Substitutions in a minibinder against a mycobacterial DUF402 protein

The starting design is a 74-residue minibinder that lies across two surfaces of its target, a DUF402 domain-containing protein from Mycobacterium. Its N-terminal strands pair with a target strand and the target's N-terminus, and a proline-rich loop leads to two helices that rest against target helices.

Starting design: RRARAAWEIYLNGDPAFLKPVEPPSPPPLTKAELAAFYERVFERLMERYPSSPHKRTIEEIQEKAKRYLKRLLR

Target: MRAVDEYAVHPWGLYLARPTPGRDQFHYLQSWLLPSLGLRATVFHFNPGHERDHDHYLDIGEYVPGETVWRSEDHYLDIEVRTGSGAELADVDELLDAVHQGLLSQDVAELAIRRAVTAIDGLARNGYDLTHWLAGEGITLRWRDD

Here is the predicted structure of the unmutated complex.
Amino acid sequence: MRAVDEYAVHPWGLYLARPTPGRDQFHYLQSWLLPSLGLRATVFHFNPGHERDHDHYLDIGEYVPGETVWRSEDHYLDIEVRTGSGAELADVDELLDAVHQGLLSQDVAELAIRRAVTAIDGLARNGYDLTHWLAGEGITLRWRDD
Amino acid sequence: RRARAAWEIYLNGDPAFLKPVEPPSPPPLTKAELAAFYERVFERLMERYPSSPHKRTIEEIQEKAKRYLKRLLR
């Protein structure tokens, strides 16, 4: 089990902030789970010498709200966003391998691919600015400084 | 990569916490069934996103998928 320092529930999503003990690259993360888009948007707090170019990391998945318990399921695909510059989709091979091996259904994999295309399209139409794109969708992301 | 990551997030904990869960596993596909799945998905993507602004994204996904299938079918 992994402890969560802070959370905030909204009608459109869940905010989480937590430490990441045992990881070499980063020591903390903040995530927004966005059920309507099938996205989990993450900002990593990288350790010195491990900084990456992306501002936001998007995981494609199924994120299911509940009054006291949420469910989160990653569907392999991820998008690295460099605000104002671009977005890179990764792990299509892992998705196909998962379908091949019976770790993910065909229908769920197809939905994951559609969600990834929708996200990259939304980013591209909004200058690769995640916060701006989501504001147009009625979703207000806030990130807290540590 | 064998099992997909899945979590239950308990907001009523003290503190709140994440608990790993095991999602259900569908039957695996043969190589032929996987190739058919790939072709169906890209046919449907082209129908849903016919405009040129999406074409680059779909082509990138298609290229990555073809590379995987080439390795698998070798």
């Amino acid at each position: 089990m992994r402890a969560v320092d802070e959370y905030a529930v909204h009608p459109w999503g869940l905010y989480l902030a937590r430490p990441t003990p045992g990881r070499d690259q980063f020591h903390y993360l903040q995530s927004w789970l966005l059920p309507s888009l099938g996205l989990r948007a993450t900002v990593f707090h990288f350790n010195p010498g491990h900084e990456r170019d992306h501002d936001h990391y998007l995981d494609i998945g199924e994120y299911v709200p509940g009054e006291t318990v949420w469910r989160s399921e990653d569907h392999y695909l991820d998008i690295e966003v460099r605000t104002g510059s671009g977005a890179e989709l990764a792990d299509v091979d892992e998705l196909l391998d998962a379908v091949h091996q019976g770790l993910l259904s065909q229908d769920v994999a197809e939905l994951a691919i559609r969600r990834a295309v929708t996200a990259i399209d939304g980013l591209a139409r909004n200058g690769y600015d995640l916060t701006h794109w989501l504001a147009g969708e009625g979703i207000t992301l806030r990130w807290r400084d540590d | 990569r064998r099992a997909r990551a899945a979590w239950e997030i308990y907001l009523n904990g003290d503190p709140a916490f994440l608990k790993p869960v095991e999602p259900p596993s569908p039957p695996p596909l043969t190589k032929a069934e996987l190739a058919a799945f790939y072709e169906r998905v890209f046919e449907r993507l082209m129908e849903r996103y016919p405009s040129s602004p999406h074409k680059r994204t779909i082509e990138e996904i298609q290229e990555k998928a073809k590379r995987y299938l080439k390795r698998l079918l070798r």

All structures here are computed models, and the binding outcomes are predictions drawn from them, not measurements. Each mutant is made from the best design so far and compared with it, and its substitutions are dropped unless stated otherwise.

With L18Q, the binder is expected to bind much less tightly. Binder Leu18, in the second strand, forms a backbone hydrogen bond with target Arg2, whereas Gln18 only grazes target Met1. Binder Ala16 also loses its backbone bond to target Val4. A polar side chain here seems to unsettle the pairing with the target's N-terminus.

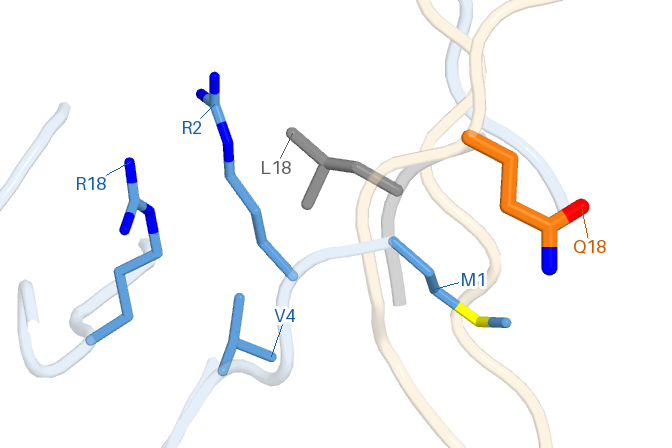
L18Q near target Met1, Arg2, Val4 and Arg18, with the old side chain gray, the new one orange and target residues blue. The close-ups each come from a single predicted structure, whose polar contacts are dashed; a bond that most other predictions lack is treated as absent in the text.

With A16Y in place, affinity will probably decrease. Like alanine, the tyrosine in this binder loop keeps a backbone bond to target Val4 and touches target Val4 and Tyr7. The larger ring finds no new partner, and far away binder Leu45 loses target Ile113. These contacts do not clearly explain the decline.

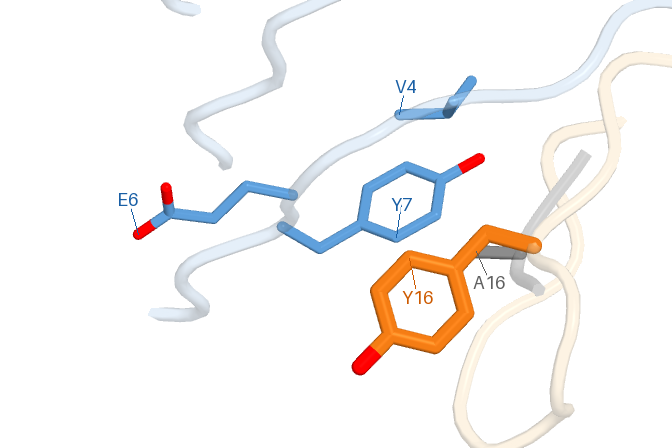
A16Y beside target Val4, Glu6 and Tyr7.

I9E/L11F has a predicted loss of binding as its consequence. Binder Ile9 and Leu11, in the first strand and the loop after it, cover a hydrophobic patch of target Tyr7, Leu14, Leu16 and Trp70, and make backbone bonds to target Trp70 and Thr68. In the mutant the pose shifts: Glu9 forms a salt bridge with target Arg23, and Phe11 meets target Arg40 and Thr42. A charge plausibly suits the original patch poorly, but the two substitutions cannot be separated.

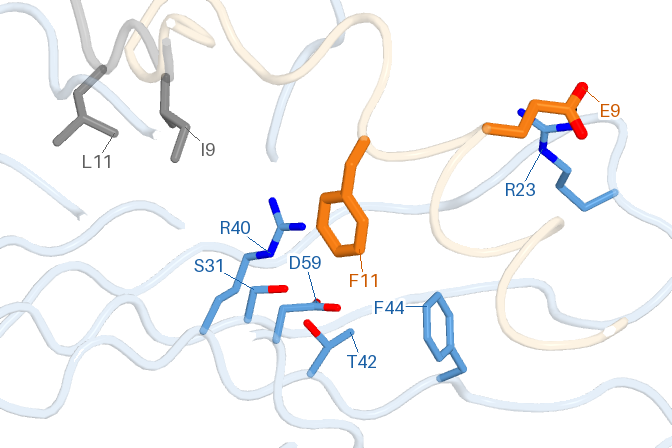
I9E/L11F near target Arg23, Arg40 and Thr42, with the old binder laid onto the new pose.

Introducing K64E leaves the predicted affinity about where it was. Binder Lys64, in the second helix, donates a hydrogen bond to the backbone of target Leu89 and leans on target Val92. Glutamate keeps only the Val92 contact, so neither that bond nor the positive charge appears essential.

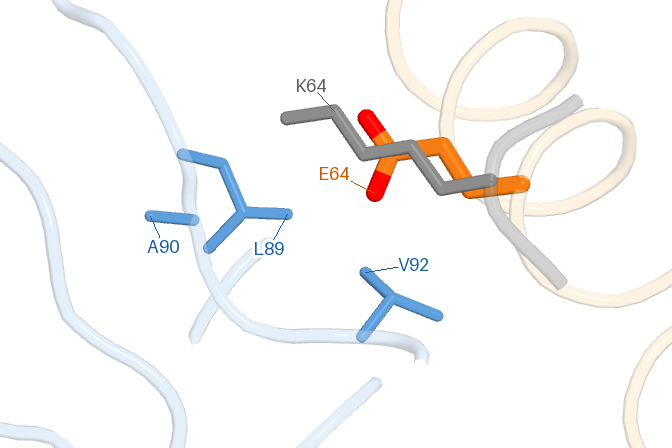
K64E beside target Leu89, Ala90 and Val92.

The computed effect of L18F on binding is neutral. Phe18 preserves the backbone bond to target Arg2 and adds contacts with target Arg2, Val4 and Leu16, while binder Ile9 loses target Leu14. Taken with L18Q, this suggests that the position needs a hydrophobic residue that maintains the pairing, with no net reward for extra bulk.

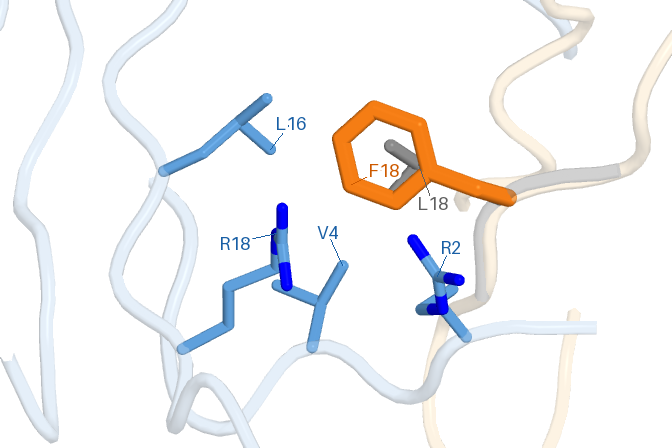
L18F among target Arg2, Val4, Leu16 and Arg18.

When F37M/R40P is tried, modelled binding drops sharply. In the first helix, binder Phe37 spans target Leu96, Gln106 and Ala109, and binder Arg40 hydrogen-bonds to Gln106. Met37 reaches only Gln106, and Pro40 has no lasting contact. Proline also lacks the amide hydrogen a helix needs, so lost packing and a disturbed helix may both contribute.

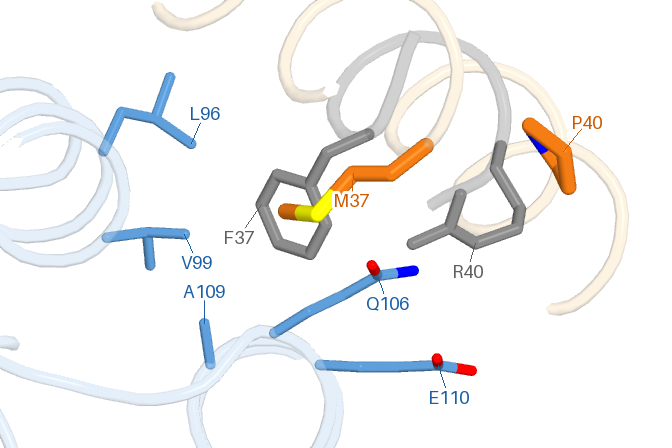
F37M/R40P opposite target Leu96, Val99, Gln106, Ala109 and Glu110.

With W7Y, the binder is expected to bind more tightly. Binder Trp7, in the first strand, lies against target Arg2 and pairs through its backbone with target Ser72. Tyrosine keeps both interactions and adds a hydrogen bond to Arg2, the likely source of the gain. This mutant becomes the best design so far, and W7Y is carried forward.

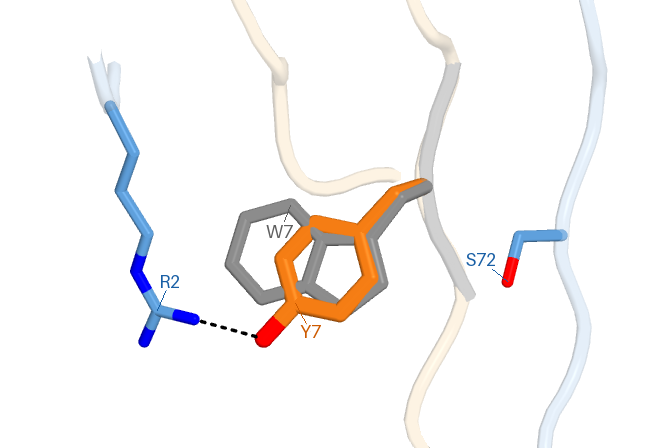
W7Y beside target Arg2 and Ser72.

Given F37Y, affinity will probably fall. Binder Phe37 touches target Leu96 and Gln106. Tyr37 keeps Gln106 and hydrogen-bonds to target Glu110, but gives up Leu96, and binder Leu34 loses target His100. The hydroxyl may draw the ring toward a polar partner at the expense of more useful hydrophobic contact.

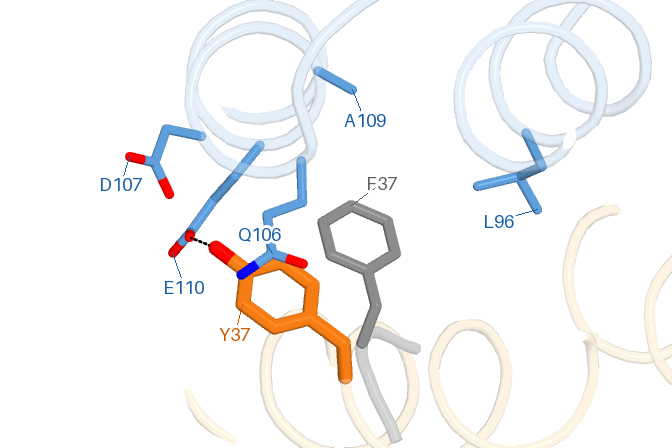
F37Y with target Leu96, Gln106, Ala109 and Glu110.

P26A brings no real difference in predicted binding. Binder Pro26, in the connecting loop, rests along the target loop from Gly102 to Ser105. Alanine keeps the Ser105 contact and forms a backbone hydrogen bond with Gly102, which may compensate for the packing it loses.

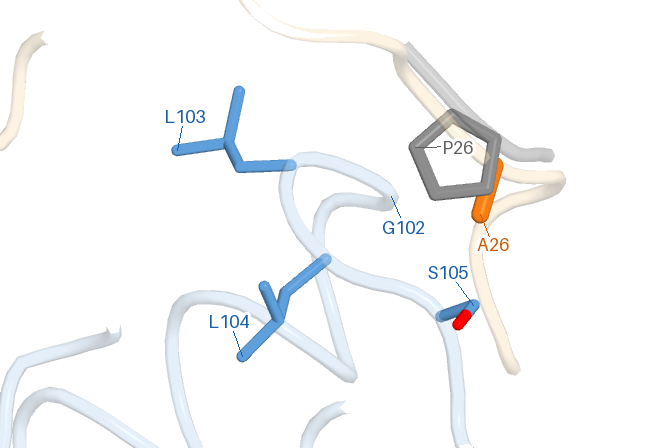
P26A along target Gly102, Leu103, Leu104 and Ser105.

Introducing F37Q lowers the predicted affinity. Binder Gln37 still touches target Gln106 but no longer reaches target Leu96, and a new contact between binder Tyr38 and target Ile113 does not make up for it. Methionine, tyrosine and glutamine at this position all lose Leu96, which points to that contact as the value of phenylalanine.

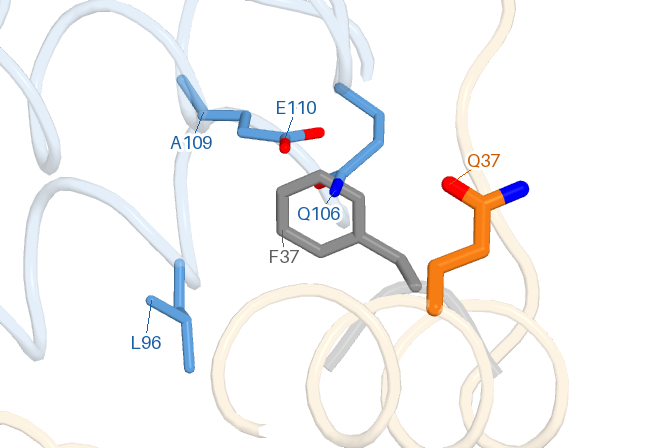
F37Q near target Leu96, Gln106, Ala109 and Glu110.

The computed effect of N12H/A16Y is strongly unfavorable. Binder His12 touches target Thr68 just as asparagine does. In the same loop, Tyr16 keeps the alanine's contacts and adds hydrogen bonds to the backbone of target Glu6 and Tyr7, while binder Ile9 loses target Leu16. A16Y alone is already unfavorable in the starting design, so enlarging both residues may strain the loop, although the contacts do not account for so large a drop.

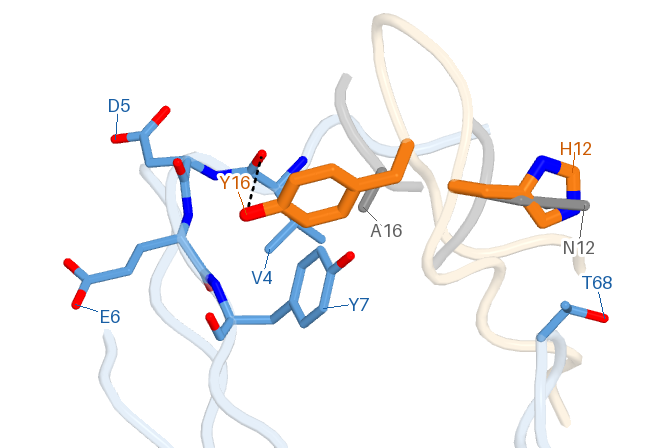
N12H/A16Y near target Val4, Glu6, Tyr7 and Thr68.

When P26K/L34I is tried, modelled binding drops. Binder Lys26 trades the proline's packing along the target loop for a backbone bond to target Gly102. Ile34, in the first helix, touches target Val99 and His100 as leucine does. Since alanine makes a similar trade at position 26 without penalty, the cause could be the long, charged lysine, the lower helix propensity of isoleucine, or both.

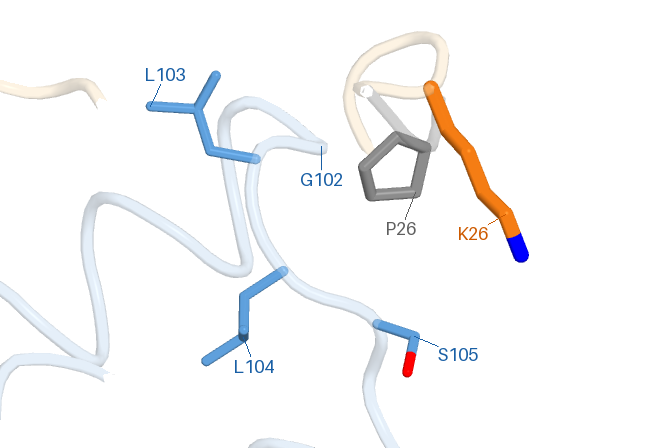
P26K, from P26K/L34I, beside target Gly102, Leu103, Leu104 and Ser105.

With R1Y, the binder is expected to bind about as tightly. Binder Arg1 only brushes target Gln101 and Leu103, while tyrosine settles against Leu103. The end of the chain is probably too mobile for this contact to count for much.

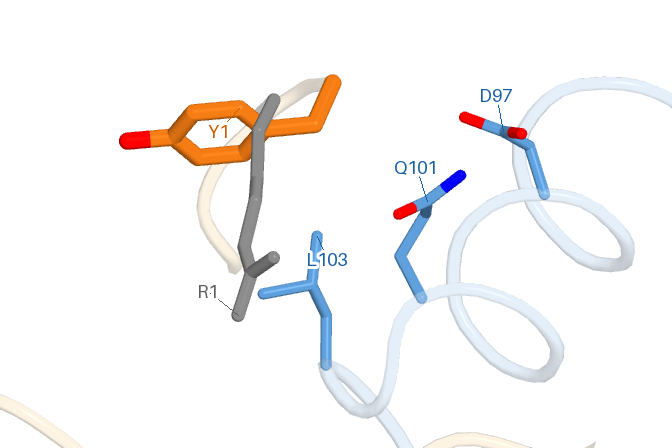
R1Y near target Asp97, Gln101 and Leu103.

With R44Y/A65T in place, affinity will probably increase. Binder Arg44, in the first helix, forms a salt bridge with target Glu110, whereas Tyr44 lies against target Arg114 and Val117. In the second helix, Thr65 makes less contact with target Leu96 than alanine does. Elsewhere, binder Tyr38 gains a hydrogen bond to target His100, and binder Arg48 is no longer close to the like charge of target Arg114. The new aromatic packing is a plausible cause, though this mutant alone cannot assign the credit. Both substitutions are carried forward in the best design so far.

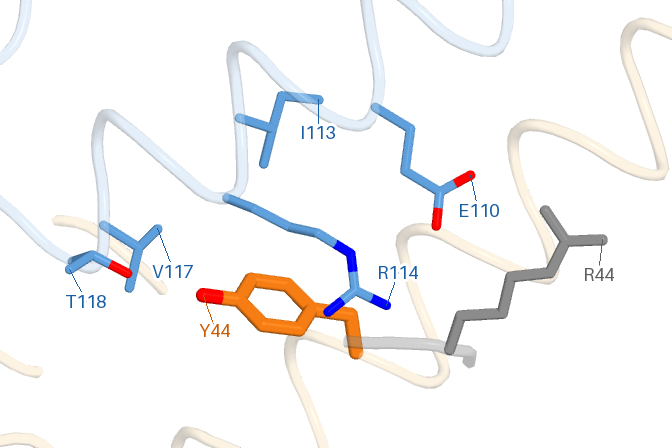
R44Y, from R44Y/A65T, facing target Glu110, Ile113, Arg114 and Val117.

P26D/H54V results in a large predicted loss. Binder Asp26 forms the backbone bond to target Gly102 but loses the proline's packing. Binder His54, in the loop between the helices, now sits against target Ala87, Ile120 and Tyr128. Valine keeps Ile120 but otherwise meets target Val117 and Asp121, and binder Tyr38 loses target His100. Leaving the site by Tyr128 may be costly, but the aspartate could share the blame.

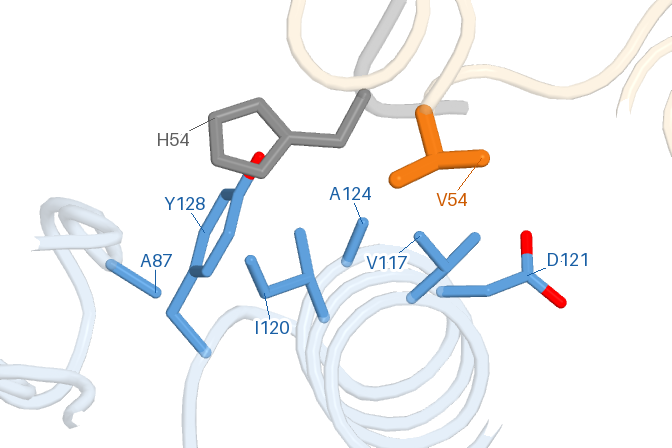
H54V, from P26D/H54V, among target Ala87, Val117, Ile120, Asp121 and Tyr128.

Introducing Y68F keeps the predicted affinity roughly unchanged. Binder Tyr68, in the second helix, hydrogen-bonds to target Asp97 and the backbone of target Asp93. Phenylalanine loses these bonds but keeps the ring against target Leu96, Asp97 and His100. The hydroxyl seems dispensable, perhaps because its bonds only replace those it would make with water.

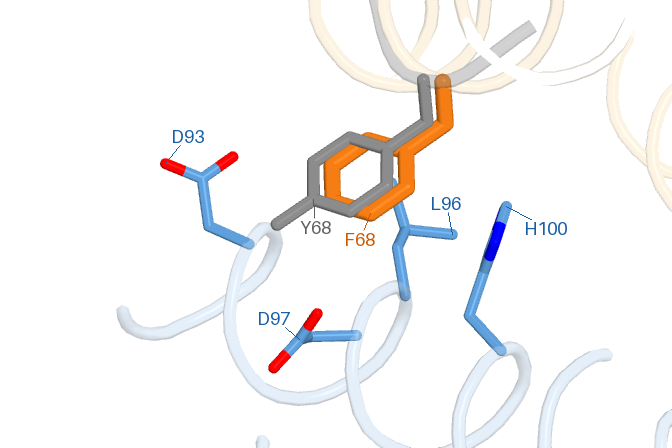
Y68F against target Asp93, Leu96, Asp97 and His100.

The computed effect of Y44R is strongly unfavorable. Restoring the binder's arginine brings back the salt bridge with target Glu110 but removes the ring from target Arg114 and Val117. Binder Arg48 again lies near Arg114, and binder Tyr38 loses target His100. Because Thr65 remains, this mutant isolates Tyr44 as the main contributor to the earlier gain. A ring covering valine and the arginine stem apparently offers more than the salt bridge.

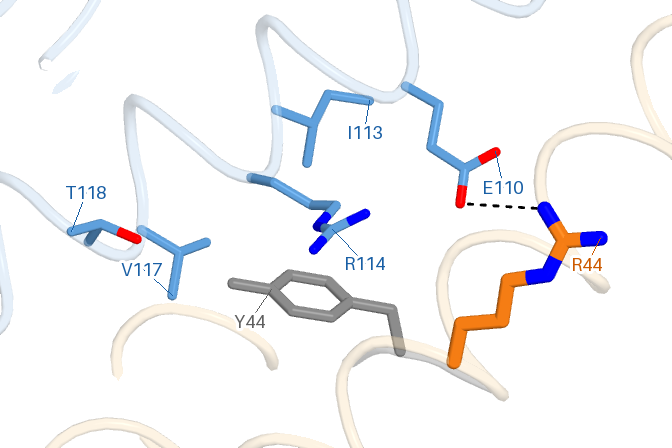
Y44R facing target Glu110, Ile113, Arg114 and Val117.

When P28K/H54Q is tried, modelled binding falls steeply. Neither proline nor lysine at binder loop position 28 holds a persistent contact. Binder Gln54 leaves target Ala87, Ile120 and Tyr128 for target Val117 and Asp121, and binder Tyr38 again loses target His100. The resemblance to the valine mutant suggests that the histidine ring matters, although removing Pro28 could also loosen the connecting loop.

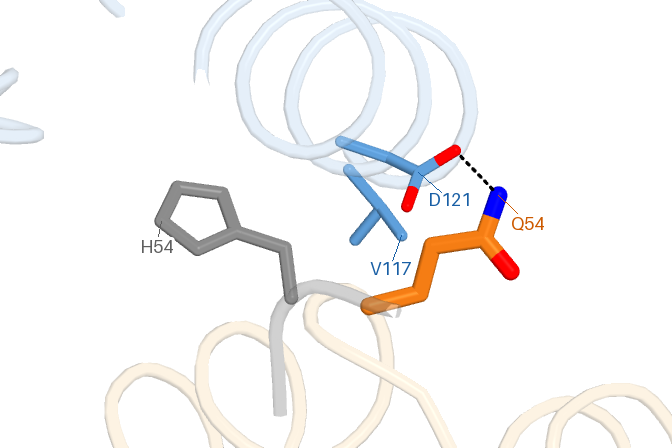
H54Q, from P28K/H54Q, near target Val117 and Asp121, with the old binder laid onto the new pose.

The best design overall carries W7Y/R44Y/A65T. It is predicted to bind far better than the starting design, with a confidently modelled interface.

Final design: RRARAAYEIYLNGDPAFLKPVEPPSPPPLTKAELAAFYERVFEYLMERYPSSPHKRTIEEIQEKTKRYLKRLLR

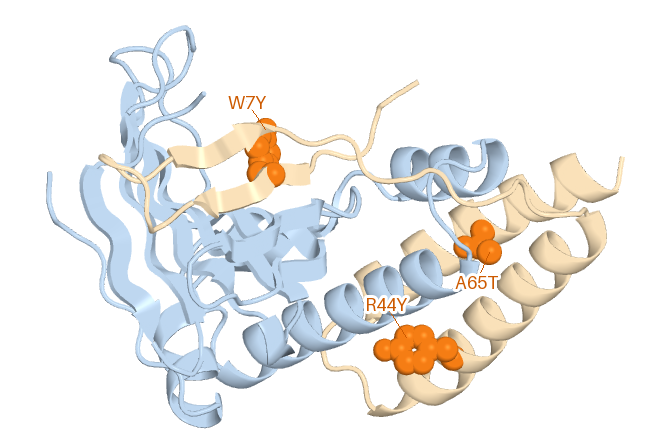
The whole final complex, with the target pale blue, the binder pale orange and side chains that differ from the start as orange spheres.

On the target's strand surface, the predictions favor a binder that keeps its backbone paired with target Thr68 to Asp74 and with target Arg2 and Val4. Tyrosine at binder position 7 adds a hydrogen bond to Arg2. Binder Ile9 and Leu11 cover the patch around target Leu14 and Trp70, position 16 does better as alanine than tyrosine, and position 18 accepts leucine or phenylalanine.

On the helical surface, the predictions favor well-placed rings: binder Phe37 against target Leu96, Tyr44 against target Arg114 and Val117, and probably His54 against target Ile120 and Tyr128. Either tyrosine or phenylalanine serves at binder position 68. Positions 1 and 64 tolerate the changes tried, and position 26 accepts alanine.

The predictions argue against polar groups at binder positions 18 and 37, and against arginine at 44. On the weaker evidence of paired substitutions, they also discourage charges at 9 and 26 and proline within the first helix. An added hydrogen bond or salt bridge tends not to pay here when it costs hydrophobic contact or backbone pairing.